# Reshaping a minibinder against BioD

The starting design is an 81-residue minibinder that rests its first and third helices against a largely helical patch of ATP-dependent dethiobiotin synthetase BioD, from Bacillales.

Target: MSRGKGLFITATDTGVGKTVVTAGLALALQEKGYKVAVMKPVQSGNLREDPAGDGMCLKQWTRSSEPIERIVLYHFTLPVAPGVAAEKEGQVIELEQILRSYQDLAAQYDIVLVEGAGGLLVPLGRNWTVADLAKAMELPLLIVARPNLGTVNHTALTALWAKQKGLHPVGVVINGWSEELLAEDPSVAENPQWMEQLAGIPVLGKMPWLSELTTETIREASQRSIDLQPLVQIWEAI

Starting design: KEEEQRKKMFMLLKALMGEELEYIAELAKKDNDEELEKLKEKLAKLIDAIEEAMEKGEYDMESFEELFQQFEEIAAEVAKR

A model of the two together, with the target as the first chain:
């Protein structure tokens, strides 16, 4: 089966916490007894060895035994869209290499989580985007969203556009939920319901804002906050 | 049915652009940032473009994706500030 048991994680914006949610999903699934691999195939703004980069955070937080080169396949120092960075650095991001690496991990692990680069429209080359990668991988799509201003429209639009492109959005995880945010703007409490109604997919959880990012804080938060059952049901239907 | 969904997508994008424009306007007041003023003007022109497309009944996916990508680029630049 070309789809395998995997999940593609995208976001409405850069900086909404896609990496924290990806790590949290991996940890929650590991607690259920699954062998879980993580990938961040394309990374810009940090070399793959940079401990502040998404790939190293994923490796450290999920306690992955994979070398960083199996997690991050393409890396660029320029903090721009990866397709732009690749062009400026004279490199080509090759879809087939990403697919082959995914398949190798899928043969060894129960579940492979694939973190995208920014949002779905981020270019990976002159004629293709993160959405084209997600489509080629044939994975269900999870959308990570912020809790506040603009998030309902942005999440709904992302889900609807993804469906038009033949992607399979299956859920939303909101990251950065806090009592302080609700106190400042009580209407935020209504955003999950509006997201579900407009996007036509469930909100699987609301990850709290975490003052410390460690394996243990991420694990505890994800176990309490994310409903894995809809994802398990999708994978069992394969 | 697909045409109705495309119209909904255009409406959501226009609403999102409006929300971002208000956000940029508030940031620009605080910082007197000339780059934010340029981004605000760029977004205002993009809002004009999507309004014109909607008035003409031009709800094709290619036009939508072009507008959405331009919005995403502006939003990413604002986020750096």
């Amino acid at each position: 089966m070309s789809r395998g048991k995997g999940l593609f994680i995208t976001a409405t914006d850069t900086g909404v916490g896609k990496t924290v949610v990806t790590a949290g999903l991996a940890l929650a699934l590991q607690e259920k007894g699954y062998k879980v691999a993580v990938m961040k195939p394309v990374q810009s703004g940090n070399l793959r060895e940079d401990p502040a980069g998404d790939g190293m955070c994923l490796k450290q937080w999920t306690r992955s035994s994979e070398p960083i080169e199996r997690i991050v396949l393409y890396h660029f120092t320029l903090p721009v869209a990866p397709g732009v960075a690749a062009e400026k650095e004279g490199q080509v991001i090759e879809l087939e290499q990403i697919l082959r690496s995914y398949q190798d991990l899928a043969a060894q692990y129960d579940i492979v989580l694939v973190e995208g680069a920014g949002g779905l429209l981020v270019p990976l080359g002159r004629n293709w985007t993160v959405a084209d990668l997600a489509k080629a991988m044939e994975l269900p799509l999870l959308i990570v969203a912020r809790p506040n201003l603009g998030t309902v429209n942005h999440t709904a639009l992302t889900a609807l556009w993804a469906k038009q492109k033949g992607l399979h959005p299956v859920g939303v995880v909101i990251n950065g939920w806090s009592e302080e945010l609700l106190a400042e703007d009580p209407s935020v409490a209504e955003n999950p319901q509006w997201m579900e109604q407009l996007a036509g997919i469930p909100v699987l959880g609301k990850m709290p804002w975490l003052s410390e990012l460690t394996t243990e804080t991420i694990r505890e938060a994800s176990q309490r906050s994310i409903d894995l059952q809809p994802l398990v049901q999708i994978w069992e239907a394969i | 049915k697909e045409e109705e969904q495309r119209k909904k997508m255009f409406m959501l994008l226009k609403a999102l652009m409006g929300e971002e424009l208000e956000y940029i306007a508030e940031l620009a007041k605080k910082d007197n940032d000339e780059e934010l003023e340029k981004l605000k003007e760029k977004l205002a022109k993009l809002i004009d473009a999507i309004e014109e497309a909607m008035e003409k009944g031009e709800y094709d996916m290619e036009s939508f994706e072009e507008l959405f990508q331009q919005f995403e680029e502006i939003a990413a630049e604002v986020a750096k500030r």

Binder residues M9, L12, L13, F64 and F68 gather around target L157, with target W161 alongside. Polar contacts border this hydrophobic cluster. All structures and binding outcomes here come from computation, with none measured. Swaps are always in the binder, and each mutant is built from and compared with the best design so far.

## Mutant 1

What happens with I to K at position 47 and F to R at position 68? I47 has no steady target contact, while F68 lies against target L121, L157 and W161.

Prediction: The pair is expected to weaken binding greatly, and no reliable bound arrangement emerges. Arginine probably suits this hydrophobic patch poorly, though K47 could also disturb the binder's fold.

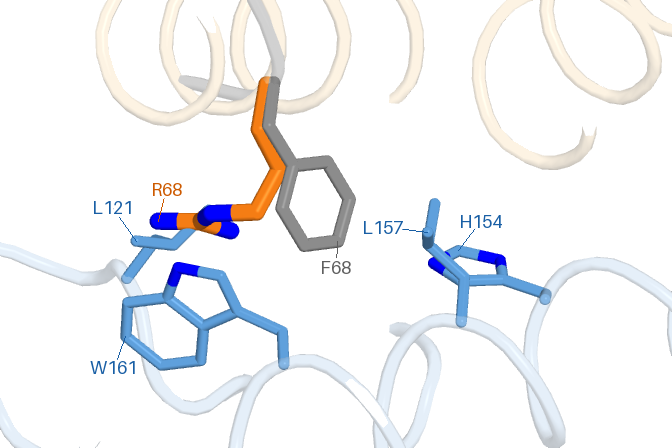
F to R at position 68, overlaid on the earlier pose, with the old side chain gray, the new one orange and target L121, H154, L157 and W161 blue. Only one of the repeated predictions is pictured each time, with dashes for its possible hydrogen bonds; the text goes by what most predictions agree on, which may be fewer bonds.

## Mutant 2

Binder F64 and F68 both touch target L157 and W161, and F68 also reaches target L121. How do F to N at position 64 and F to L at position 68 fare?

Prediction: Modelled binding weakens sharply, leaving the binder's placement uncertain. The smaller side chains may fail to cover the surface the two rings did, but their effects cannot be separated.

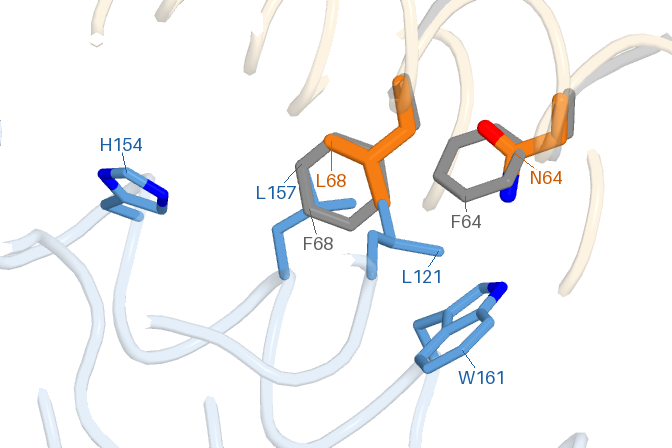
F to N at position 64 and F to L at position 68, overlaid on the earlier pose near target L121, L157 and W161.

## Mutant 3

What does L to M at position 16 do? The leucine sits against target G150 and H154.

Prediction: This swap is predicted to weaken binding. Methionine touches target N153, H154 and L157, but binder E19 and Q69 lose their hydrogen bonds and binder F68 leaves target W161. The longer side chain may nudge the helices out of position.

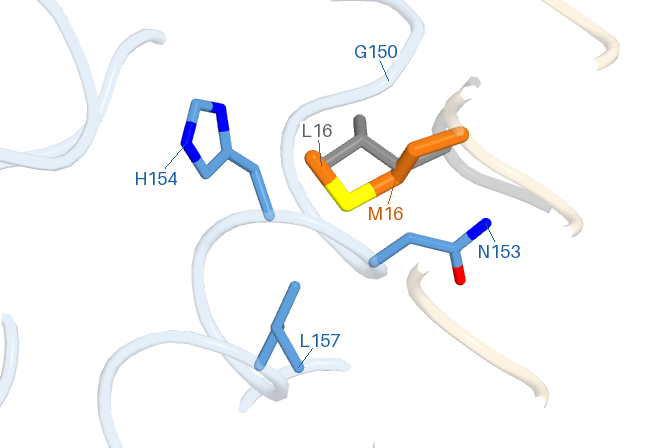
L to M at position 16, with target G150, N153, H154 and L157.

## Mutant 4

Binder L12 contacts target A156 and L157, and binder M61 contacts target Q164. What follows from L to R at position 12 and M to L at position 61?

Prediction: Computed binding stays about the same, and neither swap is kept. R12 reaches target L198, while L61 only grazes target W161 and K165. Arginine's new contact may offset the lost packing.

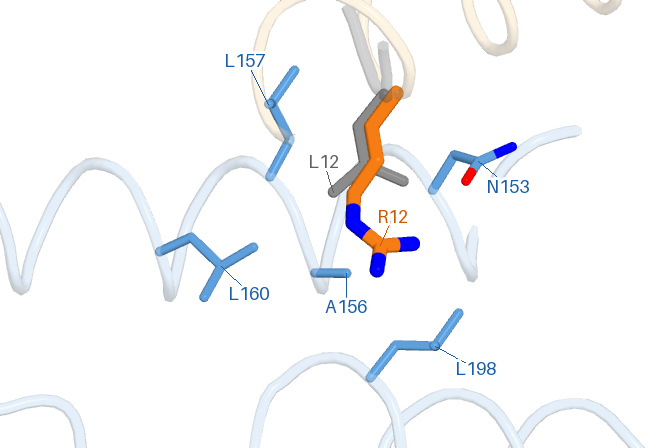
L to R at position 12, with target A156, L157 and L198.

## Mutant 5

Do E to K at position 20 and D to A at position 48 matter? Neither original residue touches the target steadily.

Prediction: Together they are predicted to strengthen binding, and both are carried forward. K20 brushes target D13, and A48 makes no steady contact. A better charge match near that aspartate is plausible, but so faint a contact explains little.

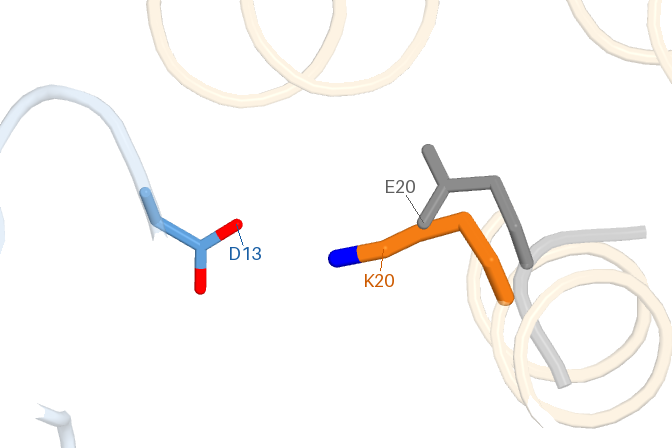
E to K at position 20, with target D13.

## Mutant 6

Binder E65 lies against target W161 and forms a salt bridge with target K165, while binder E72 hydrogen-bonds to target H154. What about E to N at position 65 and E to L at position 72?

Prediction: Binding is expected to weaken greatly, with no dependable placement of the binder. Neutral asparagine cannot form the salt bridge, and leucine's side chain cannot hydrogen-bond, so either loss could contribute.

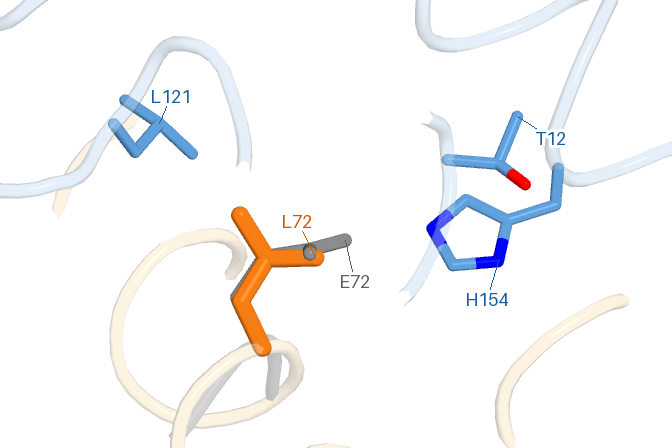
E to L at position 72, overlaid on the earlier pose near target T12, L121 and H154.

## Mutant 7

How does L to V at position 16 fare? In the best design so far, this leucine meets target G150, N153 and H154.

Prediction: Valine is predicted to strengthen binding and is kept. It contacts target N153, H154 and L157, while binder E19 gains target G150 and binder M9 loses target L157. Methionine reaches the same residues as valine, so the difference probably lies in shape, with a compact side chain fitting more easily.

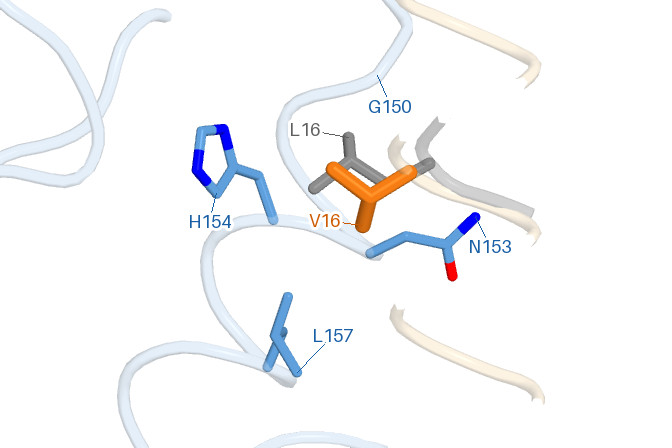
L to V at position 16, with target G150, N153, H154 and L157.

## Mutant 8

What comes of L to A at position 12, Q to E at position 69 and A to S at position 76? L12 touches target N153, A156 and L157, Q69 hydrogen-bonds to the backbone of target L121, and A76 grazes target T14.

Prediction: The combination greatly weakens modelled binding. A12 retains only target L157, E69 scarcely reaches target L121, and S76 has no steady partner. Binder A15 and E72 gain some packing, but E72 loses its bond to target H154 and binder E65 its packing against target W161. A smaller residue at 12 and the lost hydrogen bonds may share the blame.

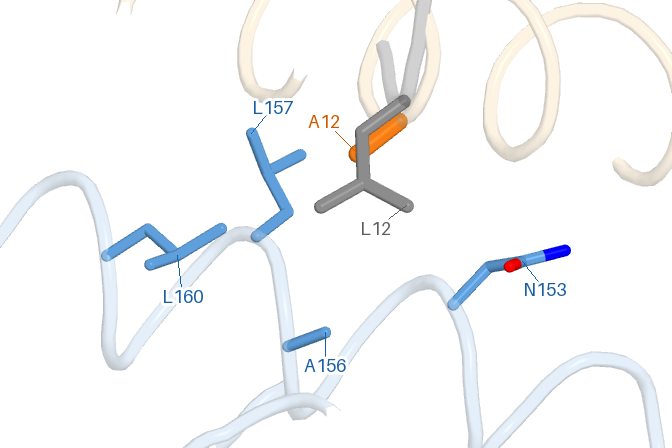
L to A at position 12, with target N153, A156, L157 and L160.

## Mutant 9

Binder Y23 has no steady target contact, and binder A76 only brushes target T14. What do Y to E at position 23 and A to Y at position 76 bring?

Prediction: Expected binding is essentially unchanged, so the pair is set aside. Y76 hydrogen-bonds to target S44 and nestles among target V80, A81, P82, A117, G118 and V122. E23 forms a salt bridge with target R146 but approaches the negative target D13. Binder E72 trades target H154 for the target's G119 to L121 loop, binder Q69 loses its hydrogen bond, and binder M9 leaves target L160. Repulsion and these losses may cancel the gains.

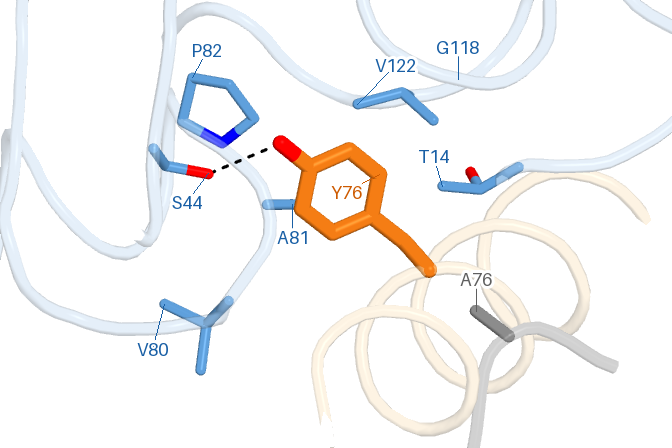
A to Y at position 76, with target S44, V80, A81, P82, G118 and V122.

## Mutant 10

What results from L to W at position 12, E to I at position 19 and E to A at position 65? L12 meets target N153, A156 and L157, E19 touches target G150 and hydrogen-bonds to target N153, and E65 engages target W161 and K165.

Prediction: A large weakening of binding is predicted, and no trustworthy pose is found. Tryptophan may crowd the target helix, while the other swaps remove polar contacts.

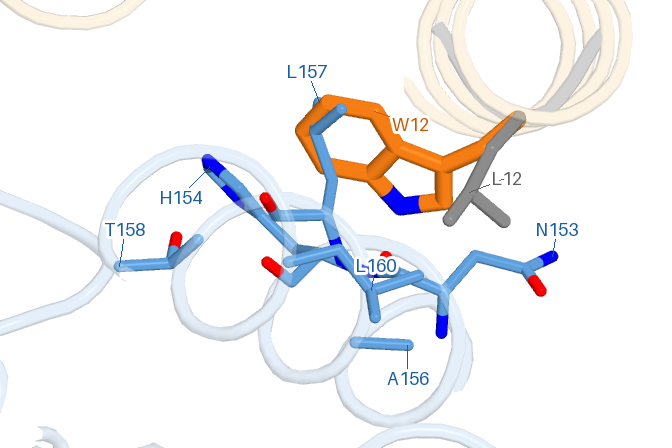
L to W at position 12, overlaid on the earlier pose near target N153, A156, L157 and L160.

## Mutant 11

Binder F71 makes only glancing contact with target H154. What is the effect of F to Y at position 71?

Prediction: The added hydroxyl is predicted to weaken binding. Y71 has no steady target contact, and the hydrogen bonds from binder Q69 and E72 to target L121 and H154 disappear. Accommodating a polar group here may shift the third helix.

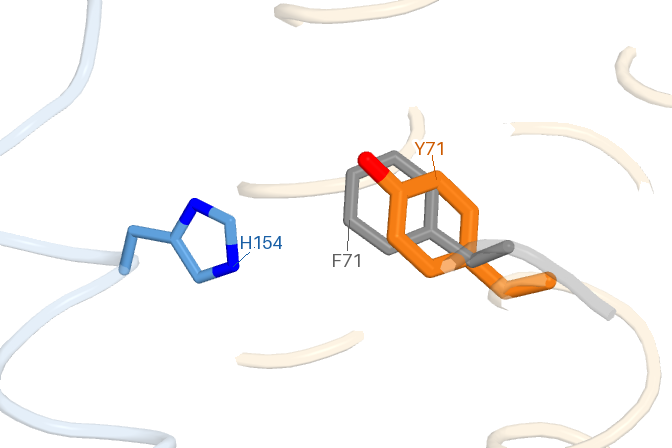
F to Y at position 71, with target H154.

## Mutant 12

What about G to A at position 18, where the glycine has no steady target contact?

Prediction: Modelled binding holds roughly level, and glycine stays. Alanine also finds no target partner, and binder E19 loses its packing against target G150. Alanine generally favors helices, but no benefit shows here.

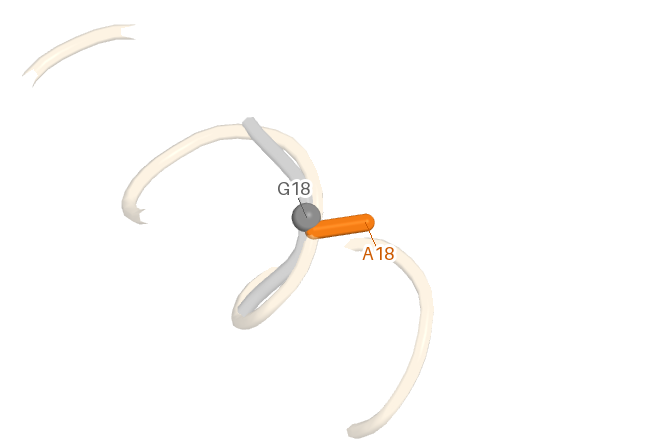
G to A at position 18, with no target residue near enough to draw.

## Mutant 13

Binder E65 lies against target W161 and K165, hydrogen-bonding to the first and forming a salt bridge with the second. What does E to Q at position 65 do?

Prediction: This swap alone is expected to weaken binding greatly. Glutamine still touches target W161 but loses the hydrogen bond and all contact with target K165. Since the two side chains are similar in size, the negative charge is probably what matters.

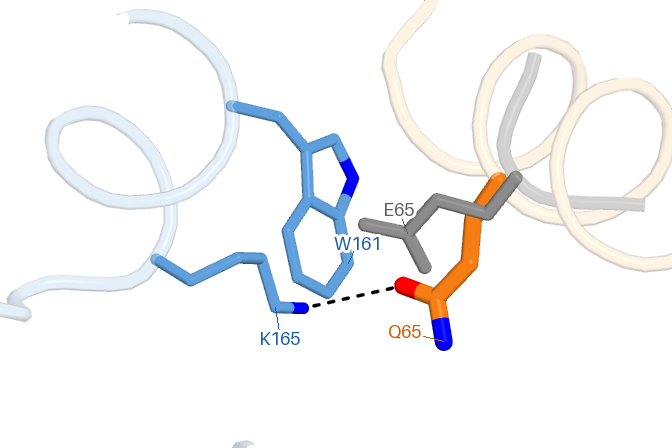
E to Q at position 65, with target W161 and K165.

## Mutant 14

How do L to H at position 13 and E to F at position 65 fare? L13 rests on target L157, and E65 pairs with target W161 and K165.

Prediction: Computed binding weakens severely, and the binder cannot be placed with confidence. Losing the glutamate is a likely cause, given mutant 13, and a polar histidine in the hydrophobic cluster may add to the cost.

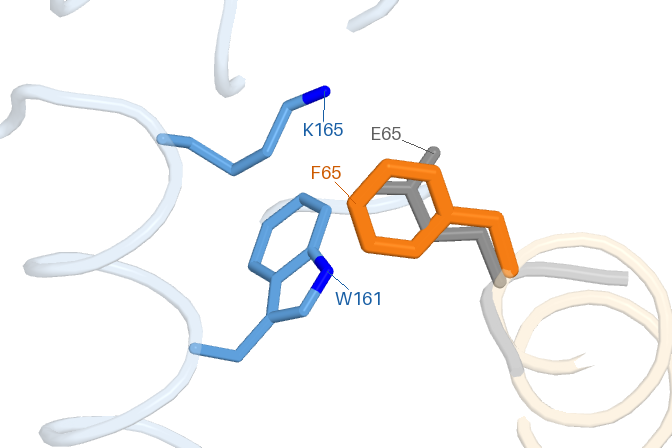
E to F at position 65, overlaid on the earlier pose near target W161 and K165.

## Mutant 15

What happens with E to D at position 19, E to I at position 73 and A to Y at position 76? E19 touches target G150 and hydrogen-bonds to target N153, E73 has no steady partner, and A76 grazes target T14.

Prediction: These swaps are predicted to strengthen binding, and all are kept. D19 only skims target G150, I73 meets target P123, and Y76 hydrogen-bonds to target S44 amid target V80, A81, P82, G118 and V122. Binder E72 exchanges target H154 for backbone bonds to target L120 and L121, while binder M9 leaves target L160. Wider coverage of the target's loops probably helps. Y76 also appears in mutant 9 without a net gain, so its companions seem to matter.

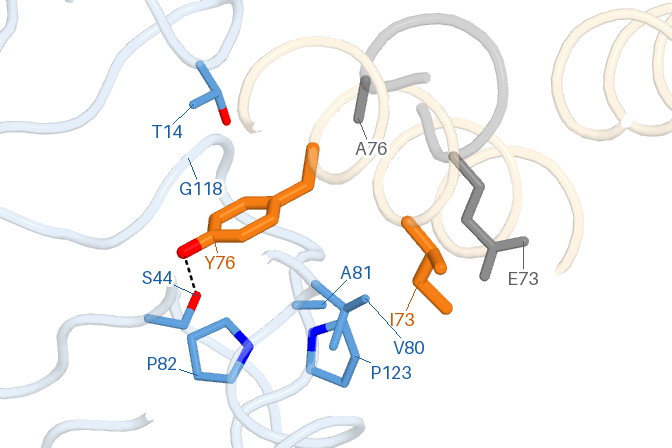
A to Y at position 76 and E to I at position 73, with target S44, V80, P82 and P123.

## What this target wants

Mutant 15 is the best design overall, with predicted binding far stronger than at the start. It carries V16, D19, K20, A48, I73 and Y76.

Final design: KEEEQRKKMFMLLKAVMGDKLEYIAELAKKDNDEELEKLKEKLAKLIAAIEEAMEKGEYDMESFEELFQQFEIIAYEVAKR

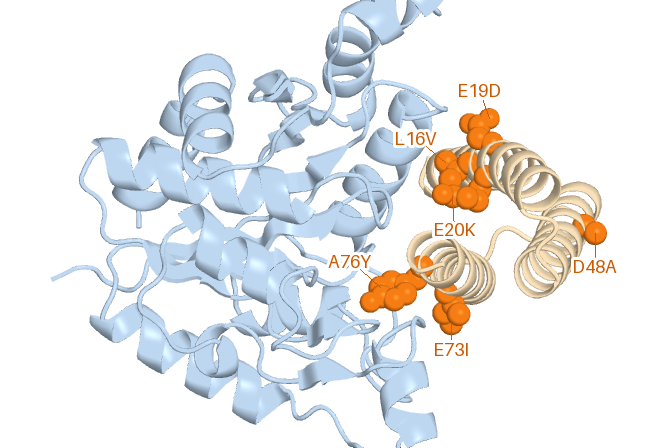
The final complex, with the target pale blue, the binder pale orange and side chains that differ from the start as orange spheres.

The predictions favor a hydrophobic center, with binder L12, L13, F64 and F68 around target L157 and a compact valine at position 16. Beside it, they favor glutamate at position 65 to engage target W161 and K165, and phenylalanine over tyrosine at position 71. Single swaps support the choices at 16, 65 and 71.

Evidence at the edges comes from combined swaps. There the predictions favor lysine at position 20, which forms a salt bridge with target D13 in the final model despite the nearby positive target R146. They also favor a third helix that grips the target's loops through backbone hydrogen bonds from Q69 and E72, hydrophobic packing from I73, and the ring of Y76, whose side chain also hydrogen-bonds to target S44.

The clearest things to avoid are removing the charge at position 65, methionine at 16 and a hydroxyl at 71. Combinations that replace F68, or put alanine or tryptophan at position 12, also fare badly in the predictions, although one with arginine at 12 is tolerated.